User: The target is Si:dkey-191c17.2 from Cypriniformes: MAETMRVPVKTEYRLGEQTEQRLREMGARCVMETSDVEYYYDTSSFQLASTQTWLFQHNGQWGLMLAEEQETNHPQSDDNQMSKSTTSSPEERSETSAPKEMSKTSSDTSLRYTELRDTSTIMSHLSKCLQLPLTLNEMQNMTMKSFLNMAQIQMFDSWTRTSTMRYSLPGGFSLVVERNYRIPTETPSAFLMMNAEVLSISSELEKMDRLRKSLSLYTKANSDE

The starting nanobody, numbered sequentially, is: QVQLQESGGGLVQAGGSLRLSCAASGITLRSNLMAWYRQTPGKQRERIAIISSNGRTSYVDSVKGRFTISRDDAKNTMYLQMNSLIPEDTAVYYCNLFQPLRGRPEPFWGRGTQVTVSS

Computed backbone of the complex, before any changes:
């Protein structure tokens, strides 16, 4: 006696220009939305940004990005109120001898960044950068939340990297749309999914193809048109 | 391709006002940290005002109360209103934009606009 079995079917398509309109016309609702967001933190005077230092939180994890080319090991200079000498365009000052540098890197946008991910290491670096009166022992006994409150560091911005939206559709189907905001010219991916009955799999796949067409979704092969 | 273009500079008498504009193309300002810098000959570039996408601002002491940074996301433009100008404000003014990228902001610079304050 064969049991009725269902198998997941997931087919990748490209989002069409009319797909959102078609979803509204059939009364589909977004039942889940998740976002991949980075949250950025600094003092009220933006002391970290002034030294090309970026504190962020992503998926509950802390990170600190540091610009590698900086020559400063001192947080303040006499003529510098909030800026560091390494953050500006480097090659504008003098025109003294440099015979071969024009052949190498005429588009010098390749700054090197070091990323610190360990919370204790992040606190230690930030304590030095902000000249906080903390010992290593004190920092090892602090949470990041306590450290940020003491240093008067707060979130000042956020940025969505990607988003995922799931729609519930008639007939037991669902549609998942994935957008990558880092590449705004990229056409979003759309995944049409169902749990298909094995014994009627051809009929279920036909329903999926009709739904795909009614939503104006395109296959990767058809997107070459 | 991100491009920033400053405008609104010029010659003005001490005590006067100017409004600088920074128009962006190739990127939407909405999710970016933006700043105004200035540079006098022989000195390093100084950040004088900064604005986050949620509207938080910070100014250096020498311009507080006289300069106001703002943004108009609908026009994709940042502004610097400069009031009560003094000769020490004479400099080339640059707009600057940081684009967030996994904690690796990519700075973009404009070409600068000259402001000259005569006594």
């Amino acid at each position: 006696m064969a049991e009725t079995m269902r198998v997941p079917v997931k087919t990748e398509y490209r989002l069409g220009e009319q797909t959102e309109q078609r979803l509204r016309e059939m009364g589909a609702r977004c039942v889940m939305e998740t976002s991949d967001v980075e949250y950025y933190y600094d003092t009220s005077s933006f002391q970290l940004a002034s030294t090309q230092t970026w504190l962020f939180q992503h998926n509950g994890q802390w990170g600190l990005m540091l610009a590698e080319e900086q020559e400063t090991n001192h947080p303040q200079s006499d003529d510098n109120q909030m800026s560091k000498s390494t953050t500006s365009s480097p090659e504008e000052r003098s025109e003294t001898s440099a015979p071969k540098e024009m052949s190498k890197t005429s588009s010098d946008t390749s700054l090197r960044y070091t990323e610190l991910r360990d919370t204790s290491t992040i606190m230690s670096h930030l304590s030095k950068c902000l000249q906080l009166p903390l010992t290593l022992n004190e920092m090892q006994n602090m949470t990041m939340k306590s450290f940020l409150n003491m240093a008067q560091i707060q979130m000042f911005d956020s940025w969505t990297r990607t988003s995922t939206m799931r729609y519930s559709l008639p007939g037991g189907f669902s549609l998942v749309v994935e957008r990558n905001y880092r590449i705004p010219t990229e056409t979003p991916s759309a995944f049409l999914m169902m749990n298909a009955e094995v014994l009627s799999i051809s009929s279920e796949l036909e329903k999926m193809d009709r739904l795909r067409k009614s939503l104006s979704l395109y296959t990767k092969a058809n997107s070459d048109e | 391709q991100v491009q920033l273009q400053e405008s609104g500079g010029g010659l003005v008498q001490a005590g006067g006002s100017l409004r600088l504009s920074c128009a962006a193309s190739g990127i939407t300002l909405r999710s970016n940290l933006m700043a105004w810098y200035r540079q006098t000959p022989g000195k390093q570039r100084e950040r004088i005002a900064i604005i986050s996408s949620n509207g938080r601002t910070s100014y250096v002491d020498s311009v507080k109360g006289r300069f106001t940074i703002s943004r108009d996301d609908a026009k994709n433009t940042m502004y610097l209103q400069m009031n009560s100008l003094i000769p020490e404000d004479t400099a080339v003014y640059y707009c600057n934009l940081f684009q967030p990228l996994r904690g690796r902001p990519e700075p973009f610079w404009g070409r600068g606009t000259q402001v000259t304050v005569s006594s």

Model: Nothing here is measured; all structures and effects on binding are predictions.

User: The binder's CDR3 Leu101 touches target Arg182. With Leu101Arg, would binding get stronger?

Model: Yes, it is predicted to strengthen, making this the baseline. Arg101 lies against target Trp159, and its backbone hydrogen-bonds to Tyr40. The binder shifts, and its Arg102 gains a salt bridge to target Glu115. Reaching the tryptophan ring may be what helps.

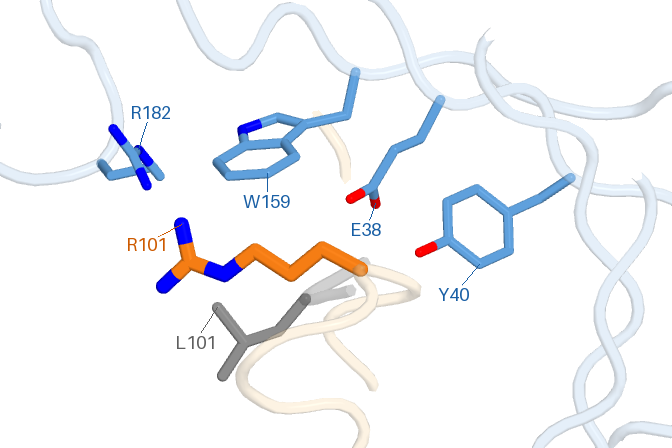
Leu101Arg near target Tyr40, Trp159 and Arg182, with the old side chain gray, the new one orange and target residues blue. Only one of the repeated predictions is pictured each time, with dashes for its possible hydrogen bonds; some don't hold up in repeat predictions, and the text doesn't count them.

User: CDR1 Ser31 grazes target Asp157 and Ser158. Does Ser31Arg make the binder stick better?

Model: No, predicted binding is far worse. Arg31 only brushes target Trp159, while binder Leu33 loses target Trp54 and binder Arg56 loses target Phe46 and Gln154. Accommodating the long side chain probably displaces the binder.

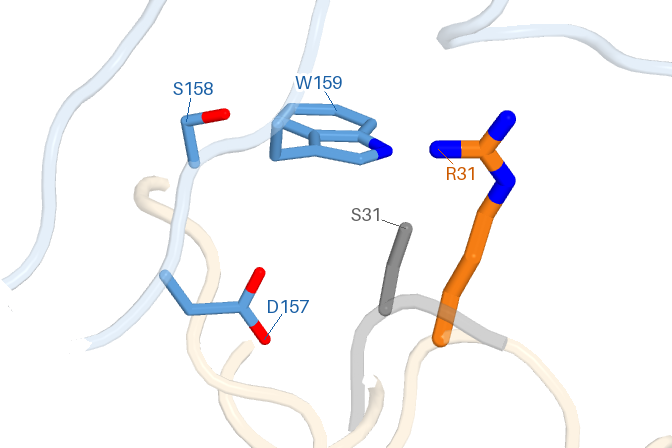
Ser31Arg near target Asp157, Ser158 and Trp159.

User: CDR1 Leu33 sits against target Phe46, Trp54 and Phe156. Does Leu33Glu leave binding unchanged?

Model: No, modelled binding falls sharply, and the binder cannot be placed reliably. Burying a carboxylate among aromatic rings likely costs it water without supplying a charged partner.

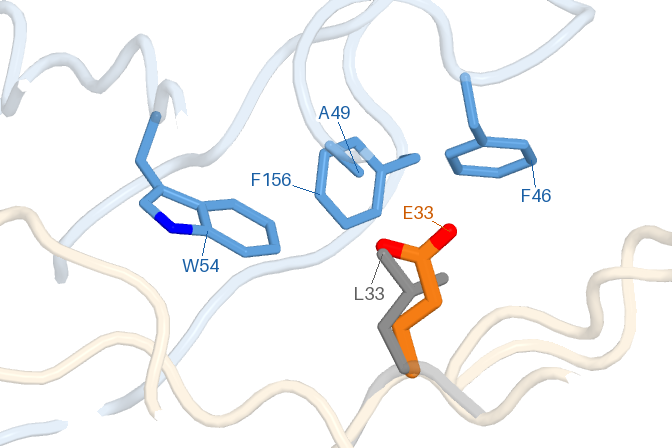
Leu33Glu laid onto the baseline pose, near target Phe46, Trp54 and Phe156.

User: CDR2 Ser52 touches target Phe46. Should Ser52Tyr be avoided?

Model: Yes, expected binding drops steeply. No dependable arrangement emerges, so it is only an inference that tyrosine is too large for this spot.

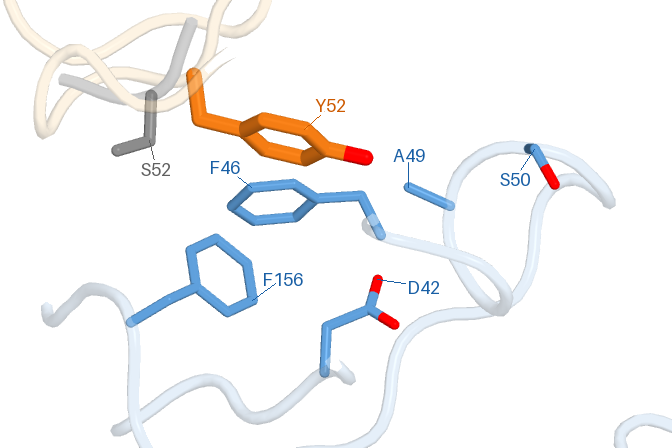
Ser52Tyr near target Phe46 and Phe156.

User: CDR3 Pro100 rests on target Tyr40, Trp54 and Phe156. Does Pro100Leu give the target a stronger partner?

Model: Yes, a stronger one is predicted, and it becomes the baseline. Leu100 keeps those contacts and adds target Asp157, while binder Ser31 settles against target Trp159. Leucine may fill the aromatic surface better, or free a backbone that proline constrains.

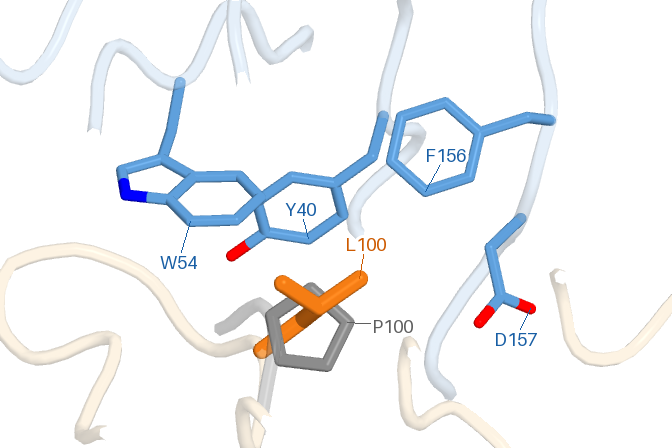
Pro100Leu among target Tyr40, Trp54, Phe156 and Asp157.

User: Binder Ser53 hydrogen-bonds to target Asp157. Binder Arg102 contacts target Glu38, Tyr40, Phe56, His58 and Glu115, close to Arg117 and Arg161. Binder Pro105 touches target Trp54, Met65 and Tyr113, and binder Glu106 has no steady partner. What would you expect from Ser53Gly/Arg102Ser/Pro105Ala/Glu106Asp?

Model: Stronger predicted binding, so all four join the baseline. Gly53, Ser102 and Ala105 bond through their backbones to target Asp157, Glu38 and Tyr113 respectively, and Asp106 grazes target Leu111. Binder Gly103 gains backbone bonds to target Glu38 and Tyr40. Relief from the target's arginines and a better-seated loop may outweigh the lost salt bridge, but this step isolates no edit.

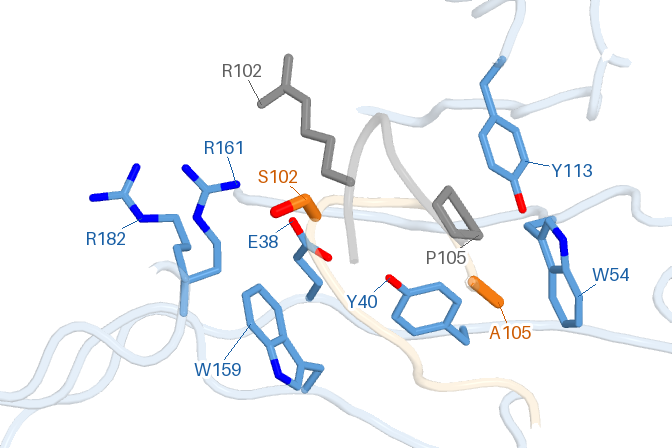
Arg102Ser/Pro105Ala near target Glu38, Trp54, Tyr113 and Arg161.

User: Binder Leu33, Gly53 and Ala105 retain the partners described, with Ala105 also on target Trp54. Binder Arg56 bonds to the target backbone at Thr43 and Met155 and lies against Phe46 and Phe156. Would Leu33Asp/Gly53Arg/Arg56Lys/Ala105Tyr strengthen binding?

Model: No, it is predicted to weaken greatly, leaving no trustworthy placement. Another acid at binder position 33 is a plausible cause, given Leu33Glu, though the other edits could contribute.

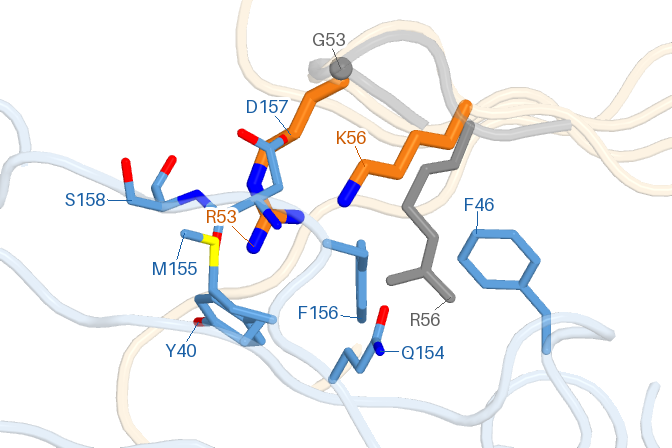
Gly53Arg/Arg56Lys laid onto the baseline pose, near target Phe46, Phe156 and Asp157.

User: Binder Leu33 occupies its aromatic patch, and Thr57 skims target Ser44. Binder Leu100 touches target Tyr40, Trp54 and Asp157, and binder Ala105 meets target Trp54 and Tyr113. Does Leu33Tyr/Thr57Arg/Leu100Tyr/Ala105Leu improve the grip?

Model: No, computed binding is much worse. Tyr33 trades the patch for target Ala49, and Arg57 finds no stable partner. Tyr100 hydrogen-bonds to target Asp157, but Leu105 loses the backbone bond to target Tyr113, and binder Ser31 and Arg101 leave target Trp159. Together, the larger side chains probably crowd the core.

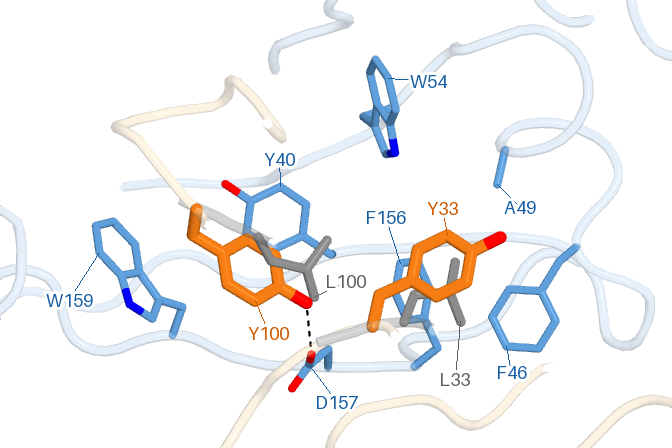
Leu33Tyr/Leu100Tyr near target Tyr40, Phe46, Ala49 and Trp54.

User: CDR1 Asn32 has only glancing contact with target Asp157. Is binding unchanged by Asn32Ser?

Model: Yes, essentially unchanged in the prediction, so the baseline stays. Ser32 is just as loosely engaged, suggesting that this side chain contributes little.

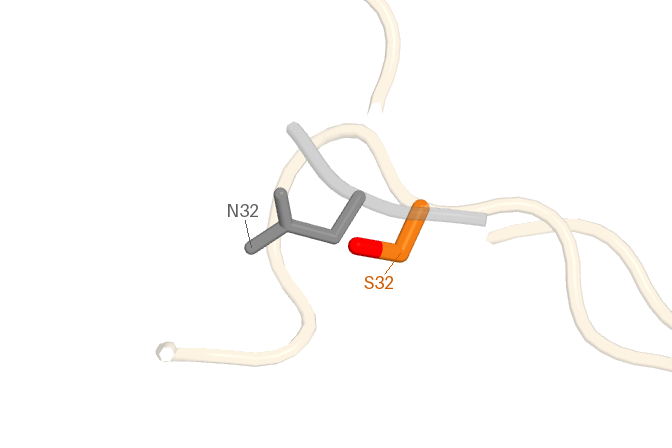
Asn32Ser, with no target residue close enough to draw.

User: Binder Asn54 bonds to target Phe156, and binder Leu100 touches target Tyr40, Trp54 and Asp157. Binder Gly103 bonds to target Glu38 and Tyr40, while binder Arg104 contacts target Tyr40, Met65 and Tyr113. Should Asn54Thr/Leu100Val/Gly103Ala/Arg104Thr be avoided?

Model: Yes, predicted binding drops heavily. Thr54 keeps its hydrogen bond, but Val100 loses target Asp157, and Ala103 and Thr104 give up their partners to merely brush target Leu111. The CDR3 loop seems to come unseated, though no single edit can be blamed.

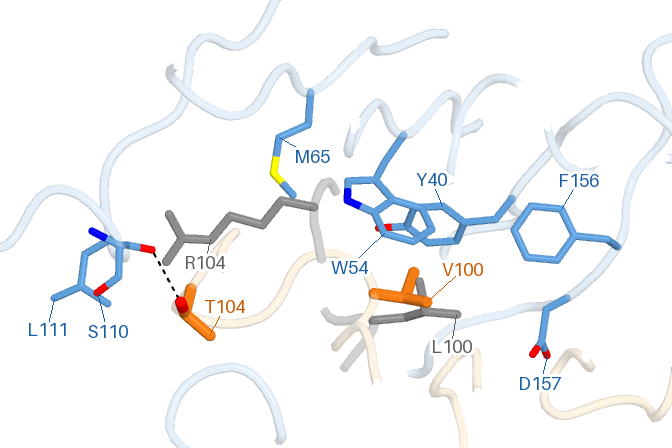
Leu100Val/Arg104Thr near target Tyr40, Trp54, Met65 and Leu111.

User: Binder Arg56 bridges target Thr43 and Met155, and binder Arg101 meets target Tyr40 and Trp159. Binder Ala105 and Phe108 rest on target Trp54 and Ser106 respectively. Does Arg56Gln/Arg101Ile/Ala105Val/Phe108Gln make a stronger partner?

Model: No, a weaker one is predicted. Gln56 keeps only target Phe46, and Gln108 has no lasting contact, while Ile101 and Val105 still touch target Trp159 and Trp54 respectively. Losing the hydrogen bonds of binder Arg56 may matter, but the effects cannot be separated.

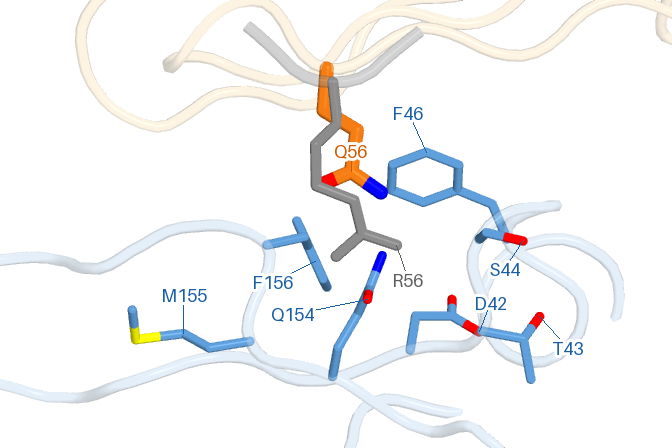
Arg56Gln near target Thr43, Phe46, Met155 and Phe156.

User: CDR2 Asn54 leans on target Phe156 and bonds to its backbone. What would Asn54Ser do, if anything?

Model: Probably nothing: modelled binding is similar, and the baseline stands. Ser54 loses the packing but keeps the hydrogen bond, which may be all this position needs.

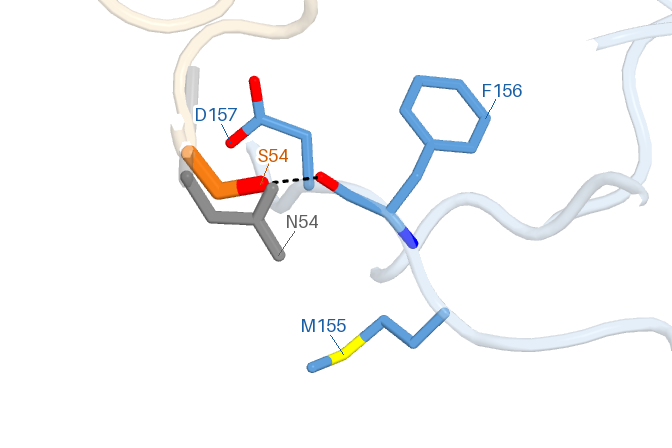
Asn54Ser near target Met155, Phe156 and Asp157.

User: Binder Arg101 lies on target Trp159, with a backbone bond to Tyr40. Would binding get stronger with Arg101Phe?

Model: No, it is expected to stay about the same, so arginine remains. Phe101 touches target Trp159 and Arg182, while several CDR3 backbone bonds disappear. Covering the tryptophan seems to matter more than positive charge.

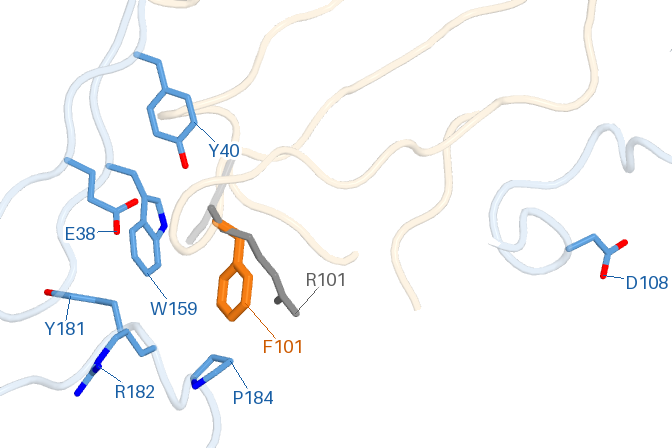
Arg101Phe near target Tyr40, Trp159 and Arg182.

User: Binder Leu33 nestles among target Phe46, Trp54 and Phe156. Does Leu33Tyr alone make it stick better?

Model: No, predicted binding is worse. Tyr33 keeps target Phe46 and Trp54 but swaps Phe156 for Ala49, and binder Ser31 loses target Ser158 and Trp159. The ring likely fits less neatly than leucine and nudges CDR1 away.

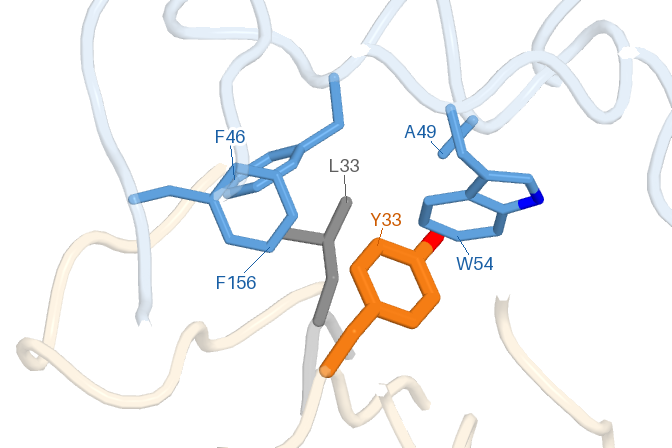
Leu33Tyr among target Phe46, Ala49, Trp54 and Phe156.

User: The backbone of binder Ser102 bonds to target Glu38. Does Ser102Met leave binding unchanged?

Model: Yes, computed binding is roughly level, so serine stays. Met102 keeps that bond and adds contact with target Trp159 and Arg182. The contacts do not explain why this brings no gain.

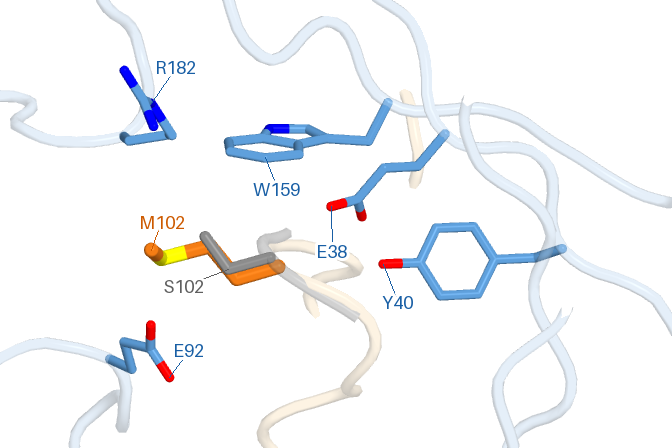
Ser102Met near target Glu38, Trp159 and Arg182.

User: Which design is best overall?

Model: The one carrying Ser53Gly/Pro100Leu/Leu101Arg/Arg102Ser/Pro105Ala/Glu106Asp. It is predicted to bind far better than the start, with moderate confidence in its interface.

Its sequence is: QVQLQESGGGLVQAGGSLRLSCAASGITLRSNLMAWYRQTPGKQRERIAIISGNGRTSYVDSVKGRFTISRDDAKNTMYLQMNSLIPEDTAVYYCNLFQLRSGRADPFWGRGTQVTVSS

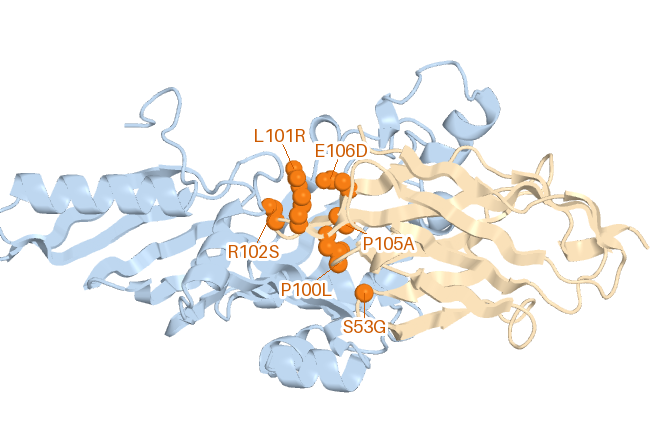
The final complex, with the target pale blue, the binder pale orange and side chains that differ from the start as orange spheres.

User: What does this target want from a binder?

Model: The predictions favor medium-sized aliphatic side chains against its aromatic surface: binder Leu33 on target Phe46, Trp54 and Phe156, and binder Leu100 on target Tyr40 and Trp54. Binder position 101 does well with arginine or phenylalanine reaching target Trp159.

Around that core, they favor a CDR3 whose backbone bonds to target Glu38, Tyr40 and Tyr113. Binder Gly103, Arg104 and Ala105 appear to suit this, and binder Arg56 reaches the target backbone, though the evidence for these comes from combined edits. Framework Arg47 also supplies hydrogen bonds but is untested. Binder positions 32 and 54 tolerate serine, and 102 tolerates methionine.

The predictions argue against an acid or tyrosine at binder position 33, against arginine at 31 or tyrosine at 52, where small serines fare better, and against combinations that pull the CDR3 backbone off the target.